# Mutating a nanobody against a C-C motif chemokine 17-like protein

The target was a C-C motif chemokine 17-like protein from Unidentata, possibly a single domain of it. The binding site combined a lysine-rich, cysteine-containing loop with neighbouring, largely hydrophobic strands.

Target sequence: MASLKTTLLMALILAVFYQQIEATCVTCPKECCFDVKKGLPIPRRNLDFYYKTSSECHLKAVVLVNKKGIPICANPQMSWVKKAMTVLPHKMNSS

Starting nanobody (VHH): EVQLQASGGGFVQPGGSLRLSCAASGYTSDFYSIGWFRQAPGKEREFVSAINLDDSGRTYYADSVKGRFTISRDNSKNTVYLQMNSLRAEDTATYYCAPGISYGYYSSELLKKYWGQGTQVTVSS

Folding the sequences together gives this model.
Amino acid sequence: MASLKTTLLMALILAVFYQQIEATCVTCPKECCFDVKKGLPIPRRNLDFYYKTSSECHLKAVVLVNKKGIPICANPQMSWVKKAMTVLPHKMNSS
Amino acid sequence: EVQLQASGGGFVQPGGSLRLSCAASGYTSDFYSIGWFRQAPGKEREFVSAINLDDSGRTYYADSVKGRFTISRDNSKNTVYLQMNSLRAEDTATYYCAPGISYGYYSSELLKKYWGQGTQVTVSS
């Protein structure tokens, strides 16, 4: 009886563990920027939305997605990027 | 819509070399970098290498390929190459190229349309 209770408890603990692992997606790839756009600003009419890179990334950046769906890493401290972020929809990045 | 075509894969013995090509139907001002990614069966796609298309031409490599792989572009900037030397069995994967600003593995649905079929690299004795 004690052995059966111990086995059931271990099974429940493992099941909770597996559920928690599946819910957190510990093997999911993370999008990180290695650099940010240089040069002229992108006109806001060519941009669709933005999201921020994961907090786990070394380089803290925002991703501006253009009308063609191409992600563009940008420095959130640049004035043109700040302006774009005030008018574009912010989409939450999955982390 | 701009398309990227990866080619140059094949079968090679360990220690061998291959050169992959990533050709675009037209590089535009919307492309700031080209990256190589790979996916082995049962594994997630992982970043391999990237090159900036600006004047810096800065290159990036995953730790697992540093010193063995070299990314480059031609003078026309329409094609990016990945020279793979000292190939190992663990380099066996489907290799994809994709546009973007220099960042790592793409997991976003937004980028799947650029990945195409990829090119298979098989390293086996």

Numbering runs sequentially along each chain, without an antibody scheme. All structures and binding changes were computational predictions rather than observations. A script chose the mutations, all in the binder, and each variant was compared with the working design, the best obtained up to that point.

At the start, the binder's CDR1 lay against target K37, I42, K68, I70 and I72, while framework F47 and Y60 covered target F34. CDR3 reached target V65, K68, I70, P71 and C73.

## S108K and Y114L

In CDR3, S108 grazed target E31, while Y114 rested on target I70 and hydrogen-bonded to the K68 backbone. The predicted effect on affinity was detrimental. The variant could not be placed reliably, although leucine may have covered I70 less well than a ring.

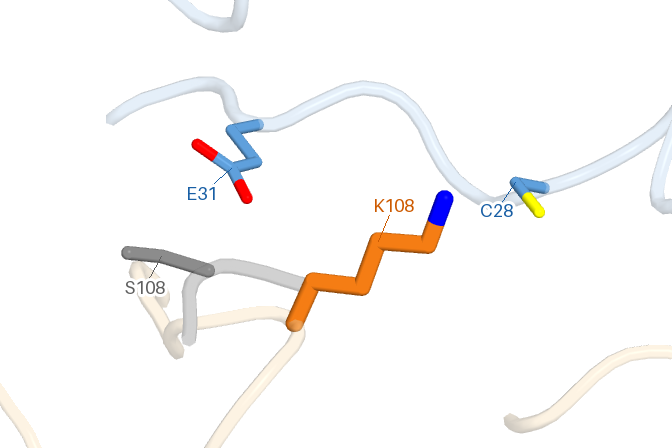
S108K near target C28 and E31, with the old side chain gray, the new one orange and target residues blue. Only one of the repeated predictions is pictured each time, with dashes for its possible hydrogen bonds; some don't hold up in repeat predictions, and the text doesn't count them.

## F31L, S108T and L111V

F31 in CDR1 contacted target I70, S108 brushed target E31, and L111 in CDR3 lay on target P71. With these mutations, the complex was predicted to weaken. Its geometry was uncertain, though the shorter valine might have fallen short of P71.

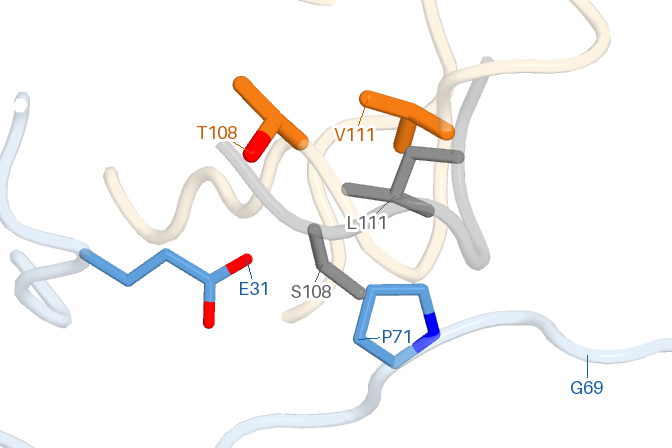
S108T and L111V, overlaid on the earlier pose, with target E31, G69 and P71.

## D30W, S102Y and L111I

D30 in CDR1 formed a salt bridge with target K68, S102 in CDR3 skimmed target F34, and L111 contacted target P71. The variant was likely a poorer binder than the working design. No dependable pose emerged, but tryptophan could not have replaced the charge pairing.

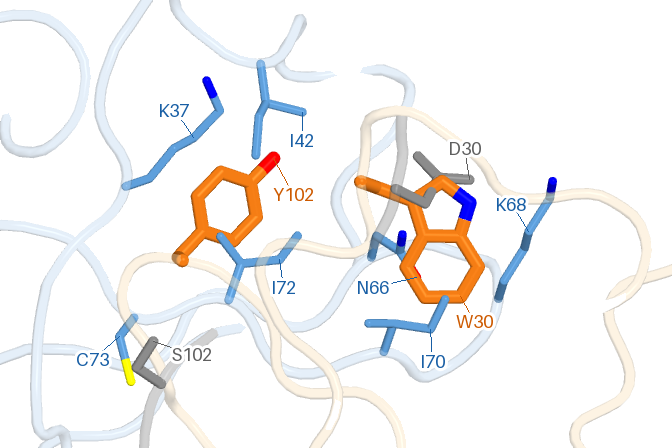
S102Y and D30W, overlaid on the earlier pose, with target residues including K68, I70 and C73.

## Y103F and Y106K

These CDR3 tyrosines lay against target C73 and P71, respectively. The variant was a stronger predicted hit and became the working design.

The pose shifted. F103 met target F34 and formed a backbone-to-backbone hydrogen bond with C32, while K106 lay along target Y51. Binder S102, Y105 and S107 gained contacts with target C33, C28 and E31, respectively. The gain probably reflected this reseating of CDR3, which could not be assigned to either mutation alone.

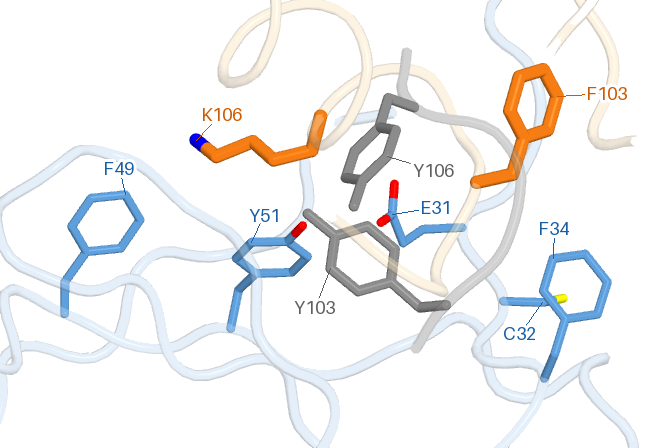
Y103F and Y106K, with the old binder overlaid on the new pose, near target C32, F34 and Y51.

## Y105N and L110I

In CDR3, Y105 contacted target C25 and C28 and bonded to the P29 backbone, while L110 touched target Y51, V65 and P71. The variant plausibly bound about as well in the model and was not retained. N105 only grazed target K30, and I110 met target F49, Y51 and P71. Gains elsewhere, including binder P99 against target P71, may have offset the losses.

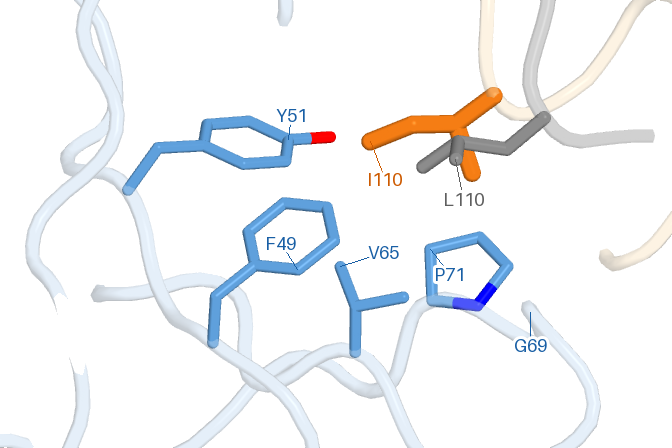
L110I beside target F49, Y51, V65 and P71.

## I101F and K106Y

I101 in CDR3 rested on target C73, and K106 on target Y51. The expected effect on affinity was unfavourable. No trustworthy pose was found; restoring tyrosine at 106 may have opposed the new CDR3 arrangement, or F101 may have crowded it.

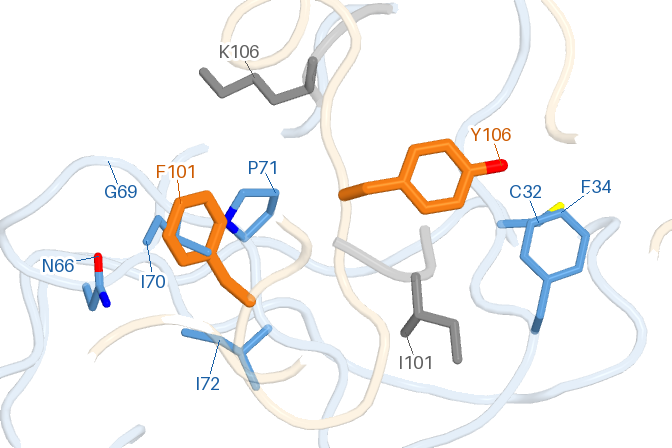
K106Y and I101F, overlaid on the earlier pose, with target residues including F34, I70 and P71.

## S102M and K106F

S102 hydrogen-bonded to target E31 and touched C33, while K106 contacted target Y51. These mutations weakened the modelled complex and left its pose unresolved. A ring at 106 was again a possible cause, although methionine's contribution could not be separated.

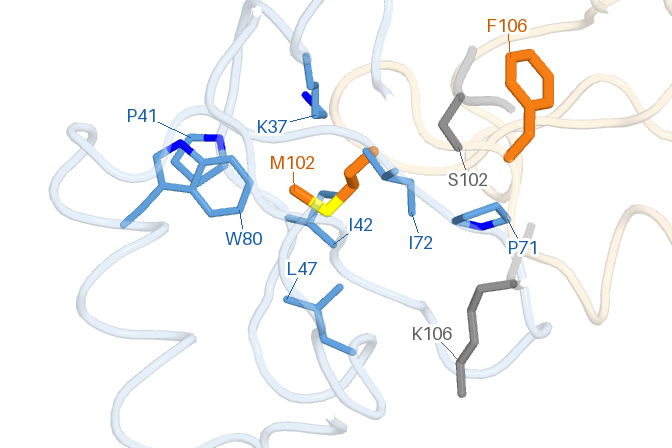
S102M and K106F, overlaid on the earlier pose, with target residues including K37, I42 and I72.

## G100T, Y105G and L110A

G100 in CDR3 lightly touched target P71, Y105 lay along target C25, C28 and P29, and L110 covered target Y51, V65 and P71. The result was likely a poorer binder. Its placement was unreliable, but shrinking two side chains while adding a branched one at 100 could have unsettled the loop.

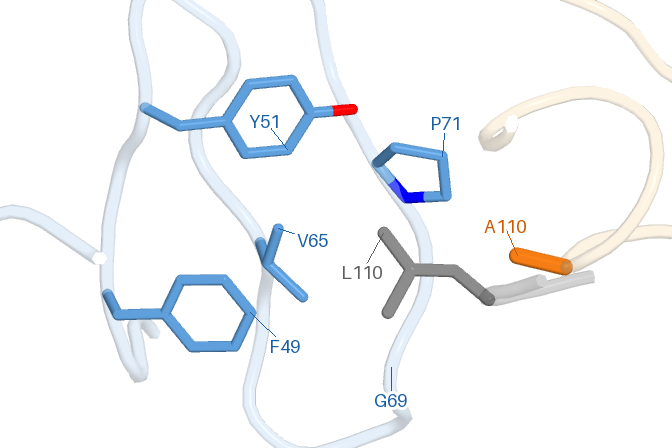
L110A beside target F49, Y51, V65 and P71.

## F31I, D54E and S56D

F31 contacted target I70; in CDR2, D54 grazed target K38 and S56 had no lasting contact. This variant emerged as a stronger predicted hit and replaced the working design.

E54 formed a salt bridge with target K37, lay against K38 and hydrogen-bonded to its backbone. I31 only brushed target I70, and D56 remained unengaged. Glutamate's longer reach toward the lysines was the likeliest explanation, though it was not tested alone.

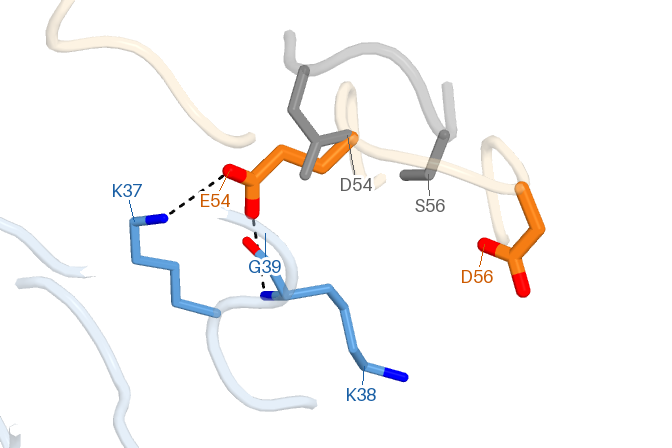
D54E and S56D near target K37, K38 and G39.

## S102P and G104T

S102 engaged target E31 and C33, while G104 in CDR3 skimmed target P29, K30 and E31. The model suggested worse binding. P102 met target F34, and T104 bonded to the C32 backbone, but binder I101 lost its backbone bond to target F34 and N52 its bond to target D35. The less flexible residues may have pulled the loop out of register.

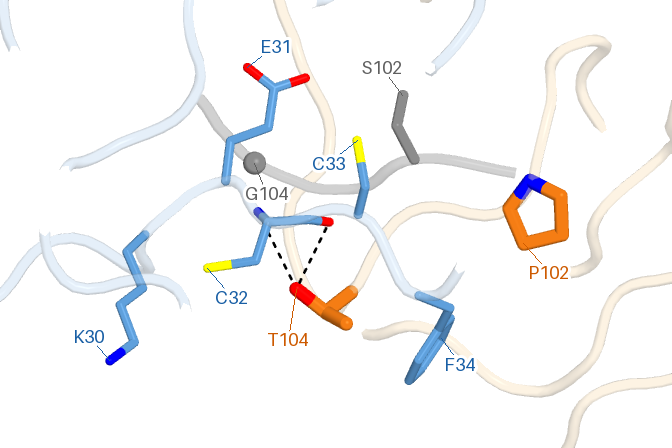
S102P and G104T, with the old binder overlaid on the new pose, along target K30 to F34.

## E54T and K113Y

E54 engaged target K37 and K38, and K113 in CDR3 hydrogen-bonded to the backbone of target K68. The predicted effect on affinity was strongly detrimental. No credible pose remained. Short, neutral threonine could not preserve the salt bridge, though K113Y may also have contributed.

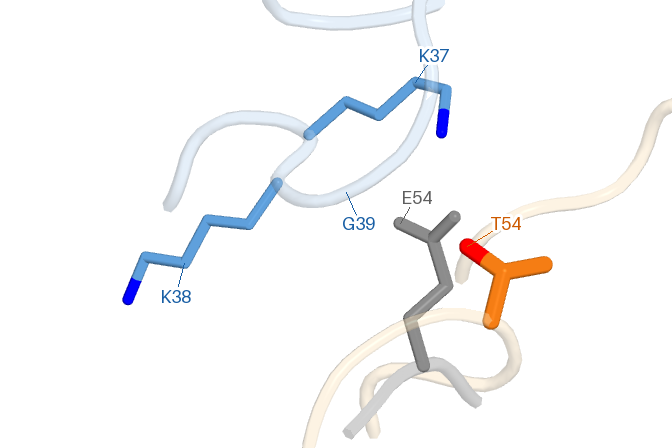
E54T beside target K37, K38 and G39.

## G100A and Y114F

G100 brushed target P71, while Y114 contacted target I70 and the K68 backbone. The complex was predicted to strengthen, and both mutations were carried forward.

A100 still only grazed target P71, and F114 kept the I70 contact without the hydrogen bond. Binder S107 gained a bond to target Y51, while S102 lost its bond to target E31. These contacts did not clearly explain the gain; alanine may have stiffened the loop.

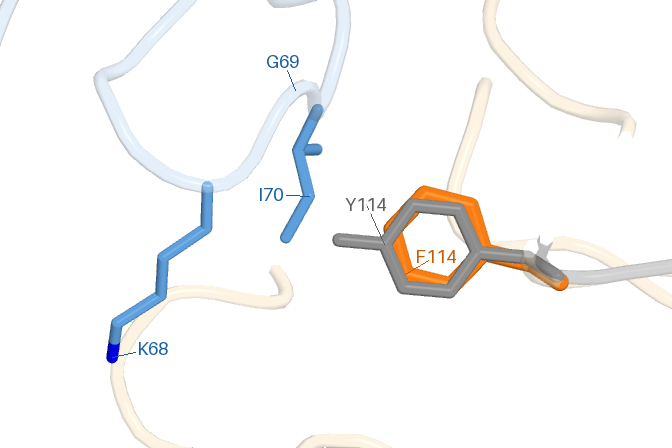
Y114F beside target K68, G69 and I70.

## D55Y and S102L

D55 in CDR2 lay against target K38, and S102 against target C33. The variant was likely a better binder and became the working design.

Y55 covered target K38 and G39, while L102 reached target C33, V63, P71 and C73. Binder N52 also gained a bond to the backbone of target V36. Leucine appeared to fit a hydrophobic hollow that serine left unfilled, although the credit was shared with Y55.

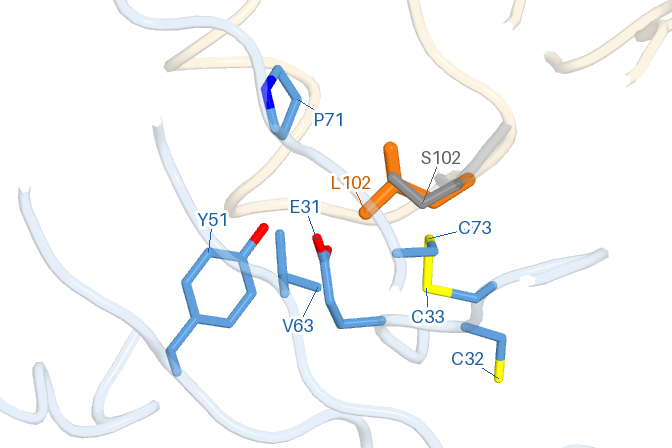
S102L among target residues including C33, V63, P71 and C73.

## F103W and L110N

F103 contacted target F34 and the C32 backbone, while L110 now touched only target Y51. The variant was a comparable predicted hit and was not kept. W103 preserved both interactions, whereas N110 lost steady contact. Position 103 apparently tolerated a larger ring, and leucine at 110 seemed dispensable here.

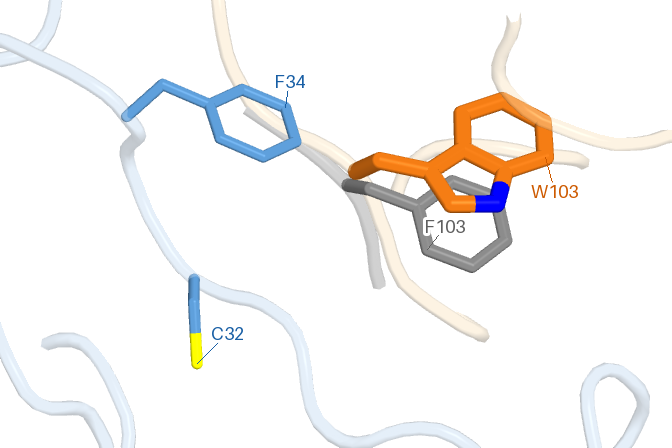
F103W beside target C32 and F34.

## Y32R, R58V and L111R

Y32 in CDR1 contacted target K37, I42 and I72, R58 in CDR2 sat near the like-charged target K38, and L111 lay on target P71. Modelled binding was far worse, with no reliable pose. Placing arginines against hydrophobic surfaces, and near target K37, probably outweighed any relief of repulsion at 58.

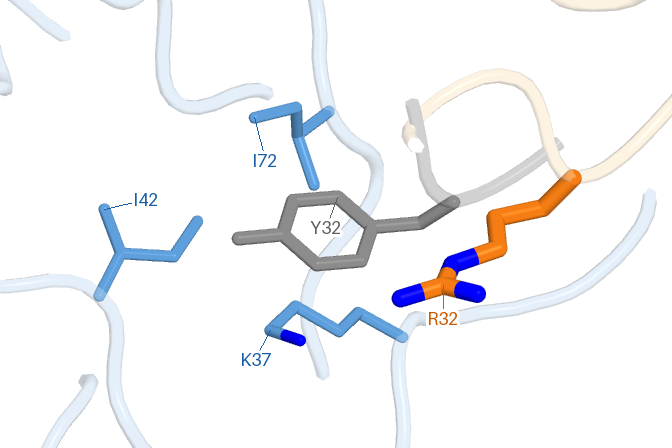
Y32R beside target K37, I42 and I72.

## I101W and L111Y

I101 bonded to the backbone of target F34 and touched D35 and C73, while L111 contacted target P71. The expected effect on affinity was detrimental. Yet W101 kept its contacts and added target V36, K37 and I72, and Y111 stayed on P71. Binder K106 lost target Y51 and S107 a bond to target E31, suggesting that the added bulk disturbed the rest of CDR3.

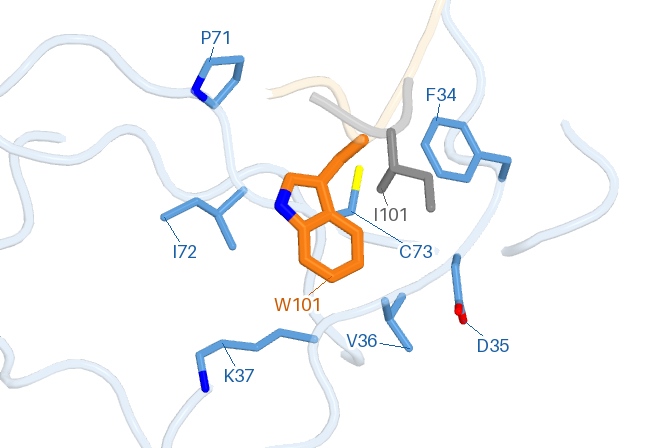
I101W among target residues including F34, V36, K37 and I72.

## A100F and Y105N

A100 grazed target P71, and Y105 made a backbone hydrogen bond with target E31. The complex was predicted to weaken greatly. F100 settled on target P71, but N105 only skimmed target C28, P29 and K30, and binder Y27, N52 and I101 lost contacts. Because Y105N had appeared in an earlier neutral variant, bulk at 100 was the likelier cause, although the background had changed.

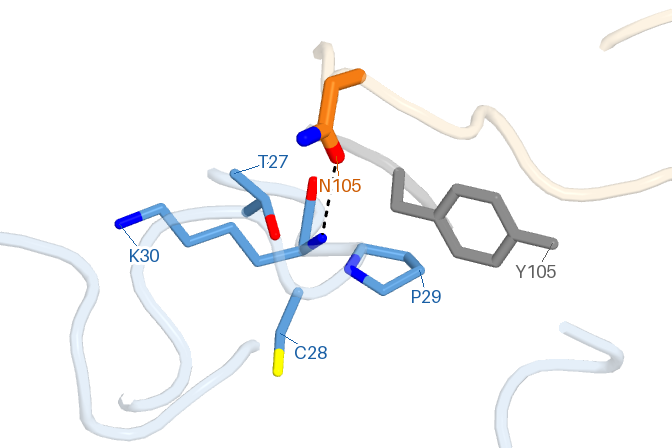
Y105N, with the old binder overlaid on the new pose, near target T27 to K30.

## The resulting design

The best design was the one obtained with D55Y and S102L, which also carried F31I, D54E, S56D, G100A, Y103F, Y106K and Y114F. It was predicted to bind far better than the starting nanobody, with moderate confidence in the interface.

Final sequence: EVQLQASGGGFVQPGGSLRLSCAASGYTSDIYSIGWFRQAPGKEREFVSAINLEYDGRTYYADSVKGRFTISRDNSKNTVYLQMNSLRAEDTATYYCAPAILFGYKSSELLKKFWGQGTQVTVSS

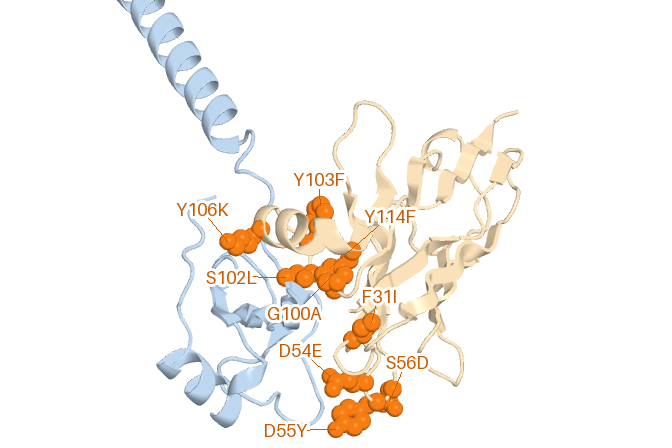
The final complex, with the target pale blue, the binder pale orange and side chains differing from the start as orange spheres.

## What the predictions favoured

Since mutations came in groups, each preference remained an inference. The predictions favoured a CDR3 that paired with the backbone of target C32 and F34, with isoleucine at 101, leucine at 102 filling the hollow beside target V63 and P71, and an aromatic residue at 103. They preferred a small residue at 100, lysine at 106 against target Y51, leucine at 111 on target P71 and phenylalanine at 114 on target I70.

Outside CDR3, they favoured acidic binder residues facing the target's lysines, D30 at K68 and E54 at K37. Binder Y32 covered target I42 and I72, Y55 covered target K38 and G39, and F47 and Y60 covered target F34.

The changes to avoid were loss of either salt bridge, arginine against the hydrophobic strands, proline at 102, and rings at 100, 101 or 106. Added contacts did not ensure better predicted binding when they came at the expense of existing ones.